Side-chain replacements in a minibinder against a stress-response A/B barrel protein

The target is the stress-response A/B barrel domain-containing protein from Bacteroides reticulotermitis.

Target sequence: MYRHIFNGVVKEGISEETIEARLDALQVLKTLPQAKSVTIGRNLQWYTPQEVLIVIADFKNKSDWEAFVTSAEHTALDEVASEVFDLEKSCGYQIEY

Starting binder sequence: MSEAERMFRRKLRFVRRALVLAERAIRSGDPSGRERLREARFAHRRLLRARARGLPAAAYGFI

Structure prediction before any mutation:
């Protein structure tokens, strides 16, 4: 199994309304058939006091991950990511488990 | 044309437009212009780095 983890650090000055709208827009990724599961959430800040939106997607193989990240839905979200996310502070990782 | 080349060109067009718009914003005195330029330049550098490393189409994504 493979897990893709995106930590999207929200820019300074982004309104609560815009954060919630982006969290809602990210839900389209749950409709993509290539992922076995998709979990999307807002950092509760119980430990690190940082505004972060998190996407966790699981895949059976690398080719499913490649199809997911090159999909029209993912590409559209990616092209507007910098409107809300600080690209320099945000990160994405892939692990095997 | 490869899938990686298509994705690179798509992302490059977006970044180039963002650079042009940021430069225009600076000339017009828009207070957001310098931040927009910095972000567009960062996105451009990241894109060129991925291409230089020969990464596949999936590596040109941000999310």
């Amino acid at each position: 199994m493979y897990r893709h983890i995106f930590n999207g650090v929200v820019k300074e000055g982004i309104s609560e309304e815009t954060i919630e709208a982006r969290l809602d827009a990210l839900q389209v990724l749950k409709t993509l058939p290539q992922a076995k599961s998709v979990t999307i959430g807002r950092n509760l800040q119980w430990y690190t006091p940082q505004e972060v939106l998190i996407v966790i997607a699981d895949f059976k193989n690398k080719s499913d991950w490649e199809a997911f990240v090159t999909s029209a839905e993912h590409t559209a979200l990616d092209e507007v990511a910098s409107e809300v996310f600080d690209l320099e502070k945000s990160c994405g990782y892939q692990i095997e488990y | 044309m490869s899938e990686a080349e298509r994705m690179f060109r798509r992302k490059l067009r977006f970044v180039r437009r963002a650079l042009v718009l940021a430069e225009r914003a600076i000339r017009s005195g828009d207070p957001s212009g310098r931040e927009r330029l910095r972000e567009a330049r960062f996105a451009h550098r990241r894109l060129l780095r991925a291409r230089a490393r020969g990464l596949p189409a999936a590596a040109y994504g941000f999310i």

All structures and binding changes described here are computed predictions, and none has been checked by measurement.

The first mutant carries F42K and I63L, and is expected to be a weaker binder than the starting design. Originally, F42 on the binder's second helix rests against target L87 and E88, while I63, at the end of the binder's terminal loop, fits against target F6, L77 and A81. The mutant cannot be placed reliably on the target. Poorer hydrophobic packing is a plausible cause, but either replacement could be responsible.

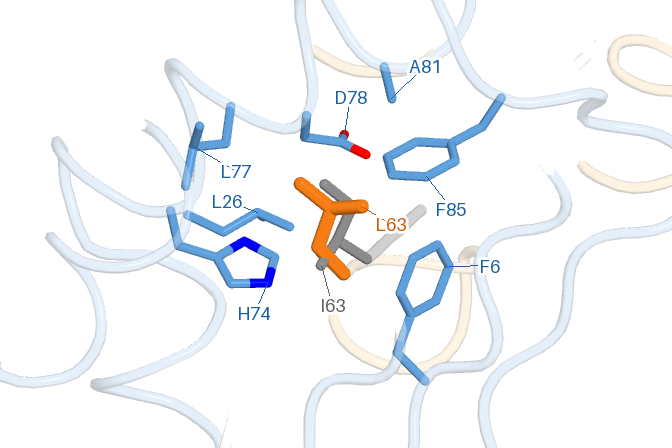
I63L is shown near target F6, L77 and A81, with the old side chain gray, the new one orange and target residues blue. Each close-up shows one of several predicted models, with close polar atoms joined by dashes; only those that persist from model to model count as bonds in the text.

I63R, made alone on the starting design, is computed to be unfavorable. Besides its side-chain packing, the isoleucine forms backbone hydrogen bonds to target H74 and D78. Arginine yields no dependable pose, perhaps because its long, charged side chain is costly to bury in a nonpolar pocket.

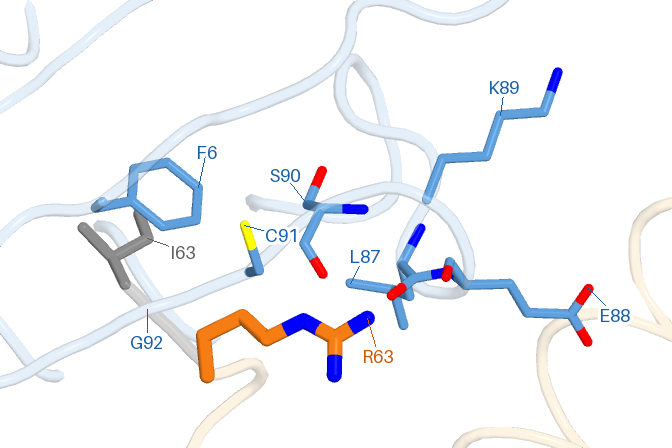
I63R is overlaid on the earlier design's pose, near target F6, L87 and E88.

With R10T and F42K, the design is less likely to bind, by the model. R10, on the binder's first helix, lies against target T75 and forms a salt bridge with target E79, which a short, neutral threonine could not make. The mutant's placement is uncertain, and because F42K again has a partner, its own effect is unknown.

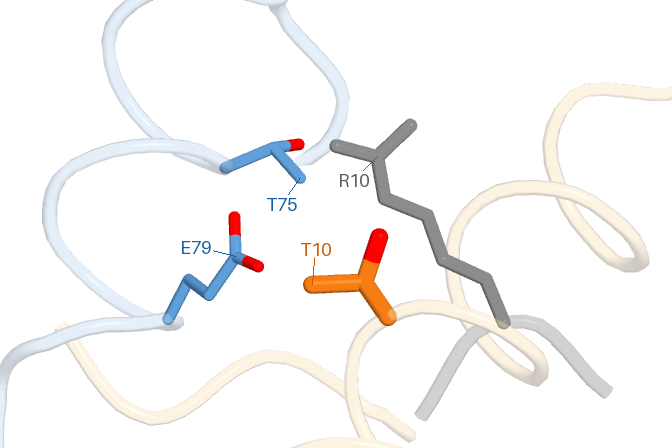
R10T is shown with target T75 and E79.

E39K, on the binder's second helix, is expected to give a weaker binder. The glutamate forms a salt bridge with target K11, so reversing its charge could turn attraction into repulsion, though there is no reliable pose to confirm this. The starting design remains the best design so far.

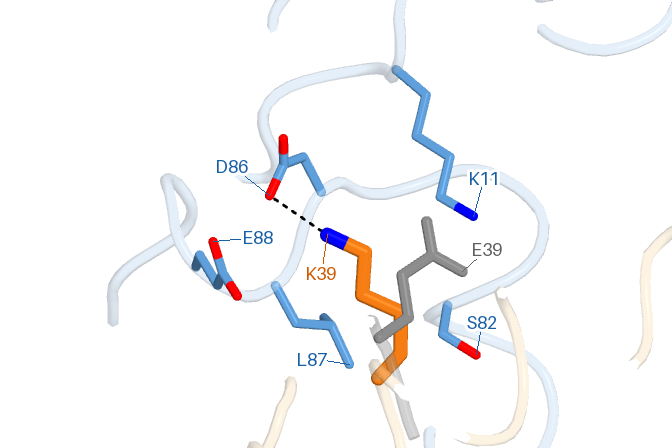
E39K is shown with target K11, S82 and D86.

K11L, on the binder's first helix, is computed to be favorable. The lysine's salt bridge with target D78 gives way to a leucine that only grazes target T75, D78 and E79, and binder F62 loses its packing against target F6, A81 and S90. Binder E39 gains packing on target K11, but the contacts do not readily explain the improvement. K11L is carried forward.

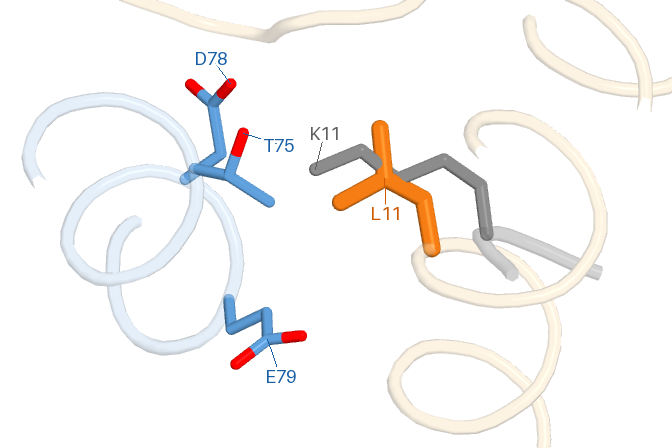
K11L is shown with target T75, D78 and E79.

Adding L11E and F42L makes the design much less likely to bind, by the model, and leaves no trustworthy pose. The glutamate would bring negative charge close to target D78 and E79, while leucine would offer target L87 and E88 less surface than the phenyl ring does. Both effects may contribute.

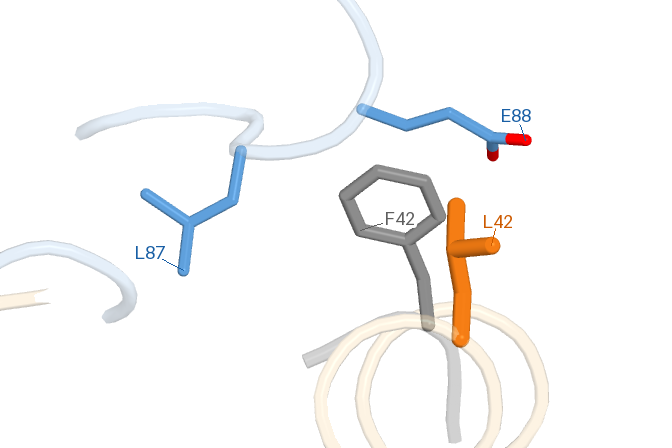
F42L is overlaid on the earlier design's pose, beside target L87 and E88.

F14E with R38D is computed to be about neutral. On the binder's first helix, E14 keeps the phenylalanine's contact with target E79 and adds a hydrogen bond to target S82, but approaches the like charge of target E83. On the second helix, binder residue 38 only brushes target E88 either way, while binder E35 gains a salt bridge with target K89. Gains and costs may cancel, and neither replacement is kept.

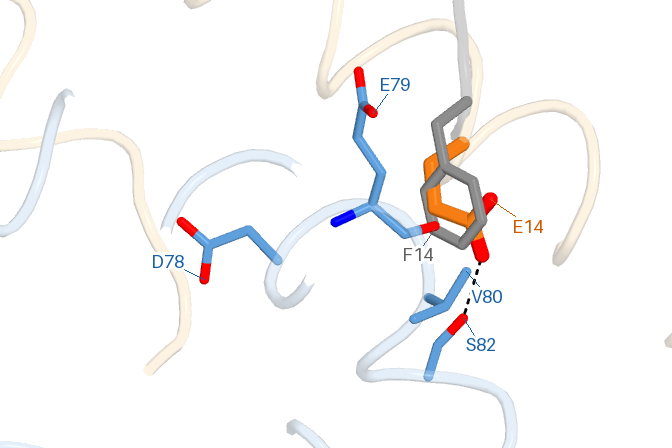
F14E is shown with target D78, E79 and S82.

The mutant with R10M and I63W is expected to be a much weaker binder. Methionine cannot keep the arginine's salt bridge with target E79, and tryptophan may be too bulky for the space isoleucine fills by target F6, L77 and A81. Both explanations rest on the old contacts, since the new ones cannot be assigned.

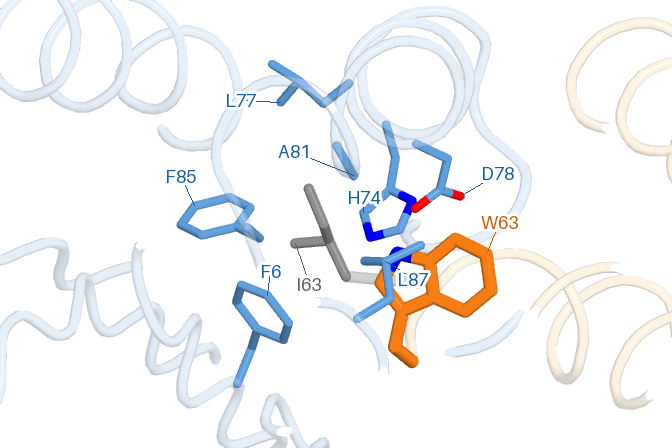
I63W is overlaid on the earlier design's pose, among target F6, H74, L77 and A81.

I63Y alone is computed to be strongly unfavorable. The isoleucine combines nonpolar packing with backbone hydrogen bonds to target H4, H74 and D78, whereas tyrosine gives no settled pose. A rigid ring with a polar tip may fit the pocket poorly and pull the binder's backbone away from those partners.

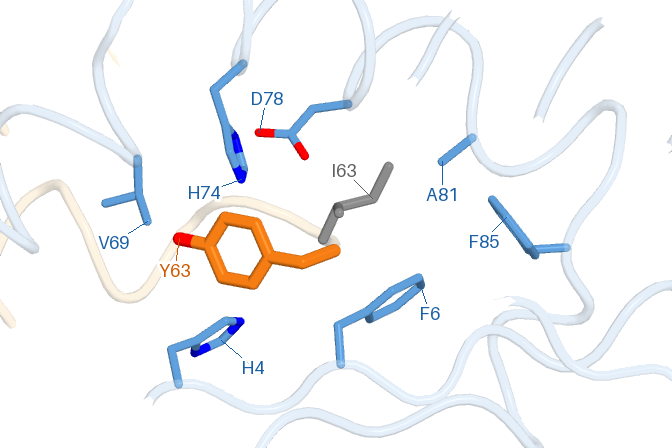
I63Y is shown with target H4, F6, H74 and D78.

Together, E39V and F42Y make the design more likely to bind, by the model. Binder E39 pairs with target K11 but also sits near the negative charge of target D86. Valine gives up the salt bridge, removes that repulsion and nestles against target S82, D86 and L87. Binder Y42 keeps the ring contacts with target L87 and E88. This mutant cannot divide the credit, and both replacements join K11L in the best design so far.

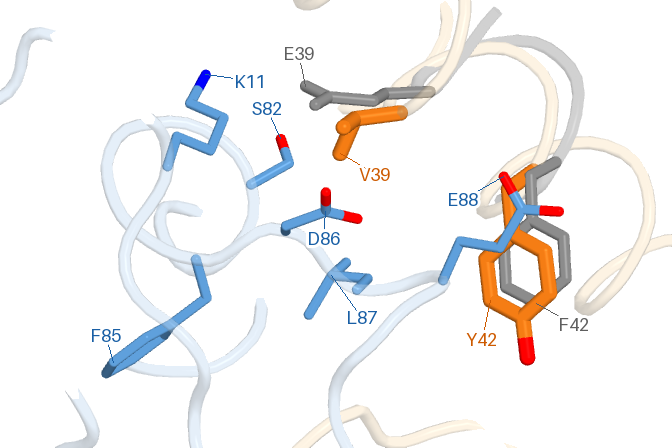
E39V and F42Y are shown with target K11, S82, D86, L87 and E88.

L11K with A43M is expected to give a stronger binder. Binder position 11 trades leucine's packing on target D78 and E79 for its original salt bridge with D78. On the binder's second helix, A43 hardly reaches target L87, whereas the longer methionine lies against both target S82 and L87. Binder R45 also gains a salt bridge with target E88. Since leucine outperforms lysine in the earlier background, methionine is a plausible source of the gain, but it is not tested alone. Both replacements are carried forward.

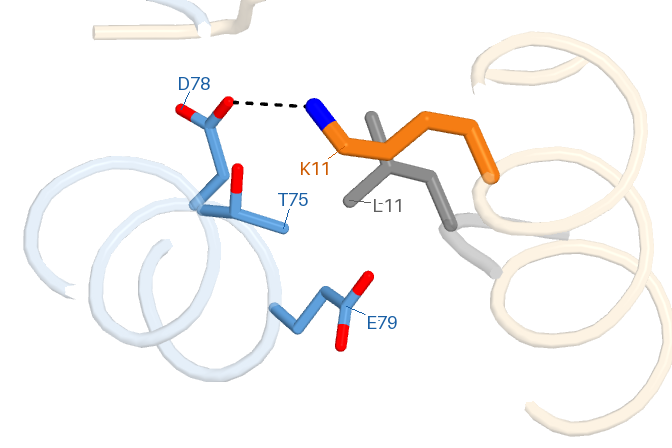
L11K is shown with target T75, D78 and E79.

The pair Y42N and G61N is computed to be strongly unfavorable. Binder N42 loses the ring's contact with target L87 and only skims target E88. In the binder's loop, G61 scarcely meets target D78, while asparagine packs against it and hydrogen bonds to the backbone of target V69. The lost aromatic packing may outweigh these additions, although a cost from N61 cannot be excluded.

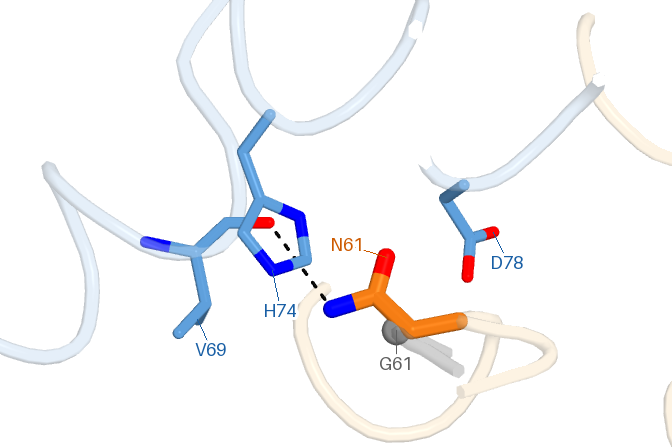
G61N is shown with target V69, H74 and D78.

V39E restores the starting glutamate and leaves the design less likely to bind, by the model. The salt bridge with target K11 returns, but valine's packing against target D86 disappears. This single replacement shows that valine is preferred in this background. With lysine also unfavorable earlier, a compact neutral side chain seems to suit a spot flanked by opposite charges, and V39 stays.

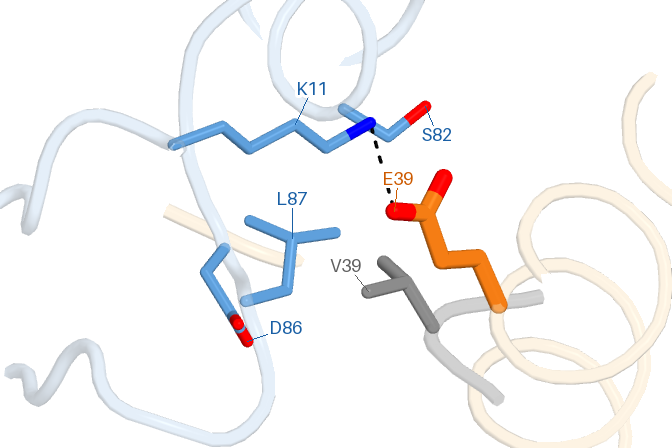
V39E is shown with target K11, S82 and D86.

The G61Q mutant is expected to bind about as well as the best design so far. Unlike glycine, glutamine reaches across target V69, H74 and D78, with hydrogen bonds to the V69 backbone and to target T75. However, binder I63 loses its backbone hydrogen bond to target H4, and binder A58 shifts from target E66 to V69. The new contacts may merely compensate for those lost, and glycine is retained.

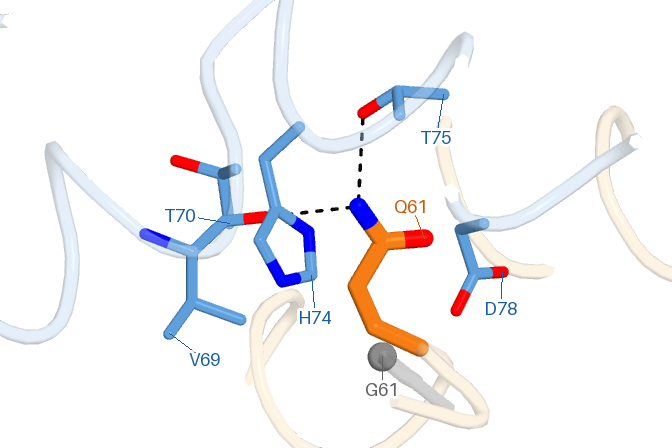
G61Q is shown with target V69, H74, T75 and D78.

With K11H and G61H, the design is much less likely to bind, by the model. Binder H11 touches target D78 and hydrogen bonds to it, but the salt bridge is gone, as expected of a mostly neutral side chain. Binder H61 adds packing against target W65, V69 and H74, while binder I63 loses its own packing on H74. Lost charge pairing, a crowded loop or both could account for the drop.

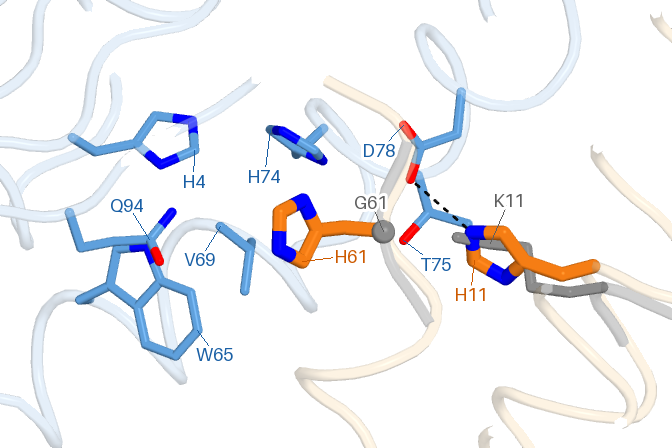
G61H and K11H are shown with target W65, V69, H74 and D78.

E3S with I63N is computed to be strongly unfavorable. E3, early in the binder's first helix, makes only glancing contact with target T70, whereas binder I63 is seated against target F6, H74 and L77. No reliable pose emerges. A polar amide in that largely nonpolar pocket is the likelier problem, though the two replacements are not separated.

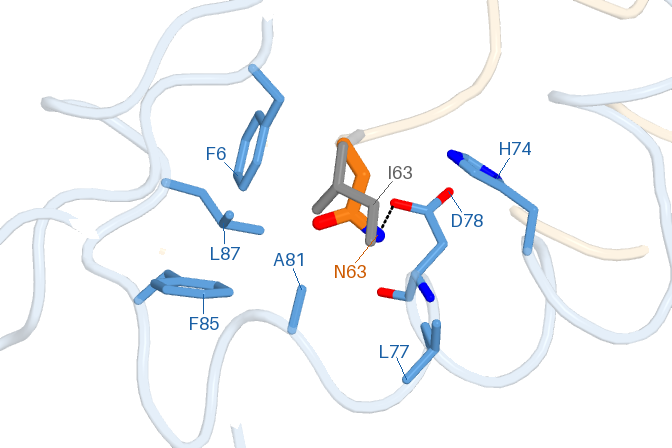
I63N is shown with target F6, H74 and L77.

The combination of K11R and R38E is expected to be a much weaker binder. In the best design so far, binder K11 pairs with target D78, and binder R38 forms salt bridges with target D86 and E88 despite lying near target K89. K11R preserves charge, while R38E would face two acidic residues with another. That suggests repulsion, but the pose is uncertain, and R38D is tolerated in the earlier pair, where the arginine has little contact to lose.

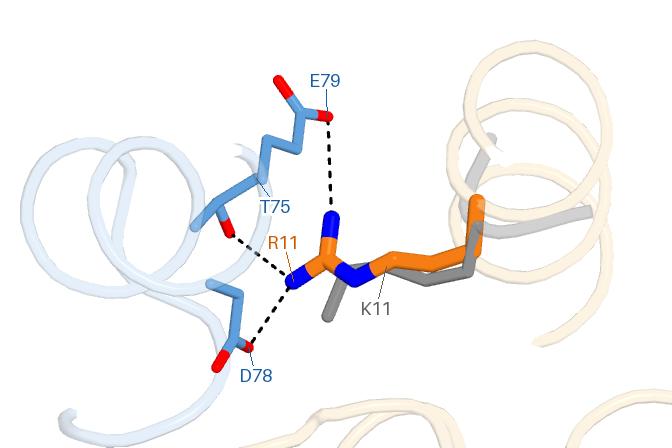
K11R is shown with target T75, D78 and E79.

E3K with I63F is computed to be unfavorable. Binder position 3 goes from grazing target T70 to having no consistent contact. Binder F63 stays in the pocket, extends to target L26 and A81, and keeps backbone hydrogen bonds to target H74 and D78. The bond to target H4 is lost, as is binder V39's packing on target D86. The larger ring may shift the binder, but an effect of E3K remains possible, and neither is kept.

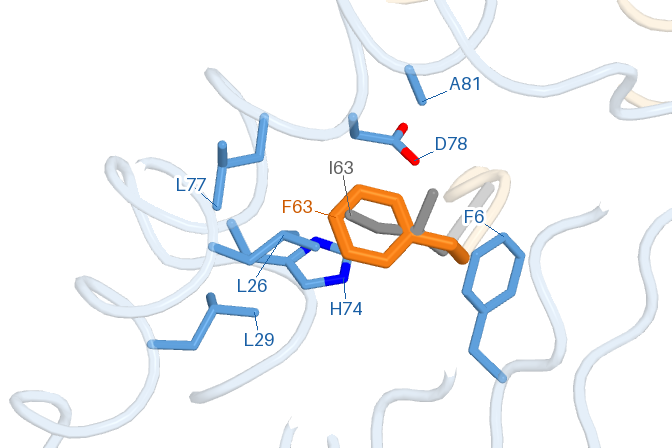
I63F is shown with target F6, L26, H74, L77 and A81.

The best design overall differs from the start by E39V, F42Y and A43M, with binder position 11 back at lysine. It is expected to be a much stronger binder than the starting design, and its interface is predicted with confidence.

Final binder sequence: MSEAERMFRRKLRFVRRALVLAERAIRSGDPSGRERLRVARYMHRRLLRARARGLPAAAYGFI

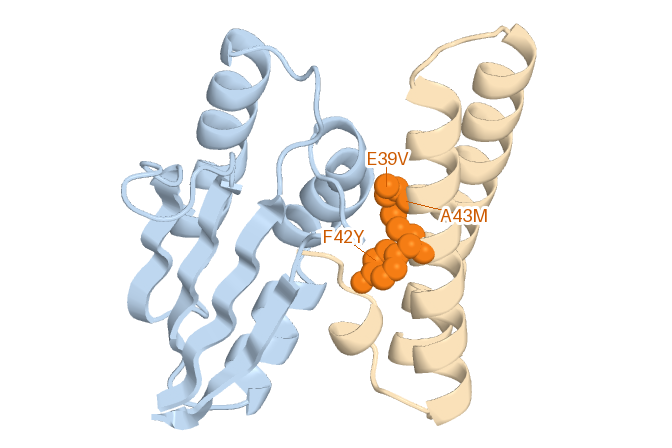
The final complex is shown with the target pale blue, the binder pale orange, and the E39V, F42Y and A43M side chains as orange spheres.

The predictions favor a binder that ends in isoleucine at position 63, with its side chain against target F6, H74 and L77 and its backbone bonded to target H4, H74 and D78. Every mutant altering it fares worse, although only arginine and tyrosine are tested alone. Nearby, binder position 61 accepts glycine or glutamine, and extra contacts there bring no predicted gain.

Along the second helix, the predictions favor covering target S82 and D86 through E88 with a small nonpolar residue at binder position 39, an aromatic ring at 42 and probably methionine at 43. Positive side chains at binder positions 10, 11, 38 and 45 meet the acidic target residues E79, D78, D86 and E88, though leucine also serves at 11. The choices to avoid are a charge at binder position 39 and a charged, polar or bulky residue at 63. On the less direct evidence of paired replacements, the predictions also disfavor losing the binder's ring at 42, removing its arginine at 10, or putting an acid at 11 or in place of a salt-bridged R38.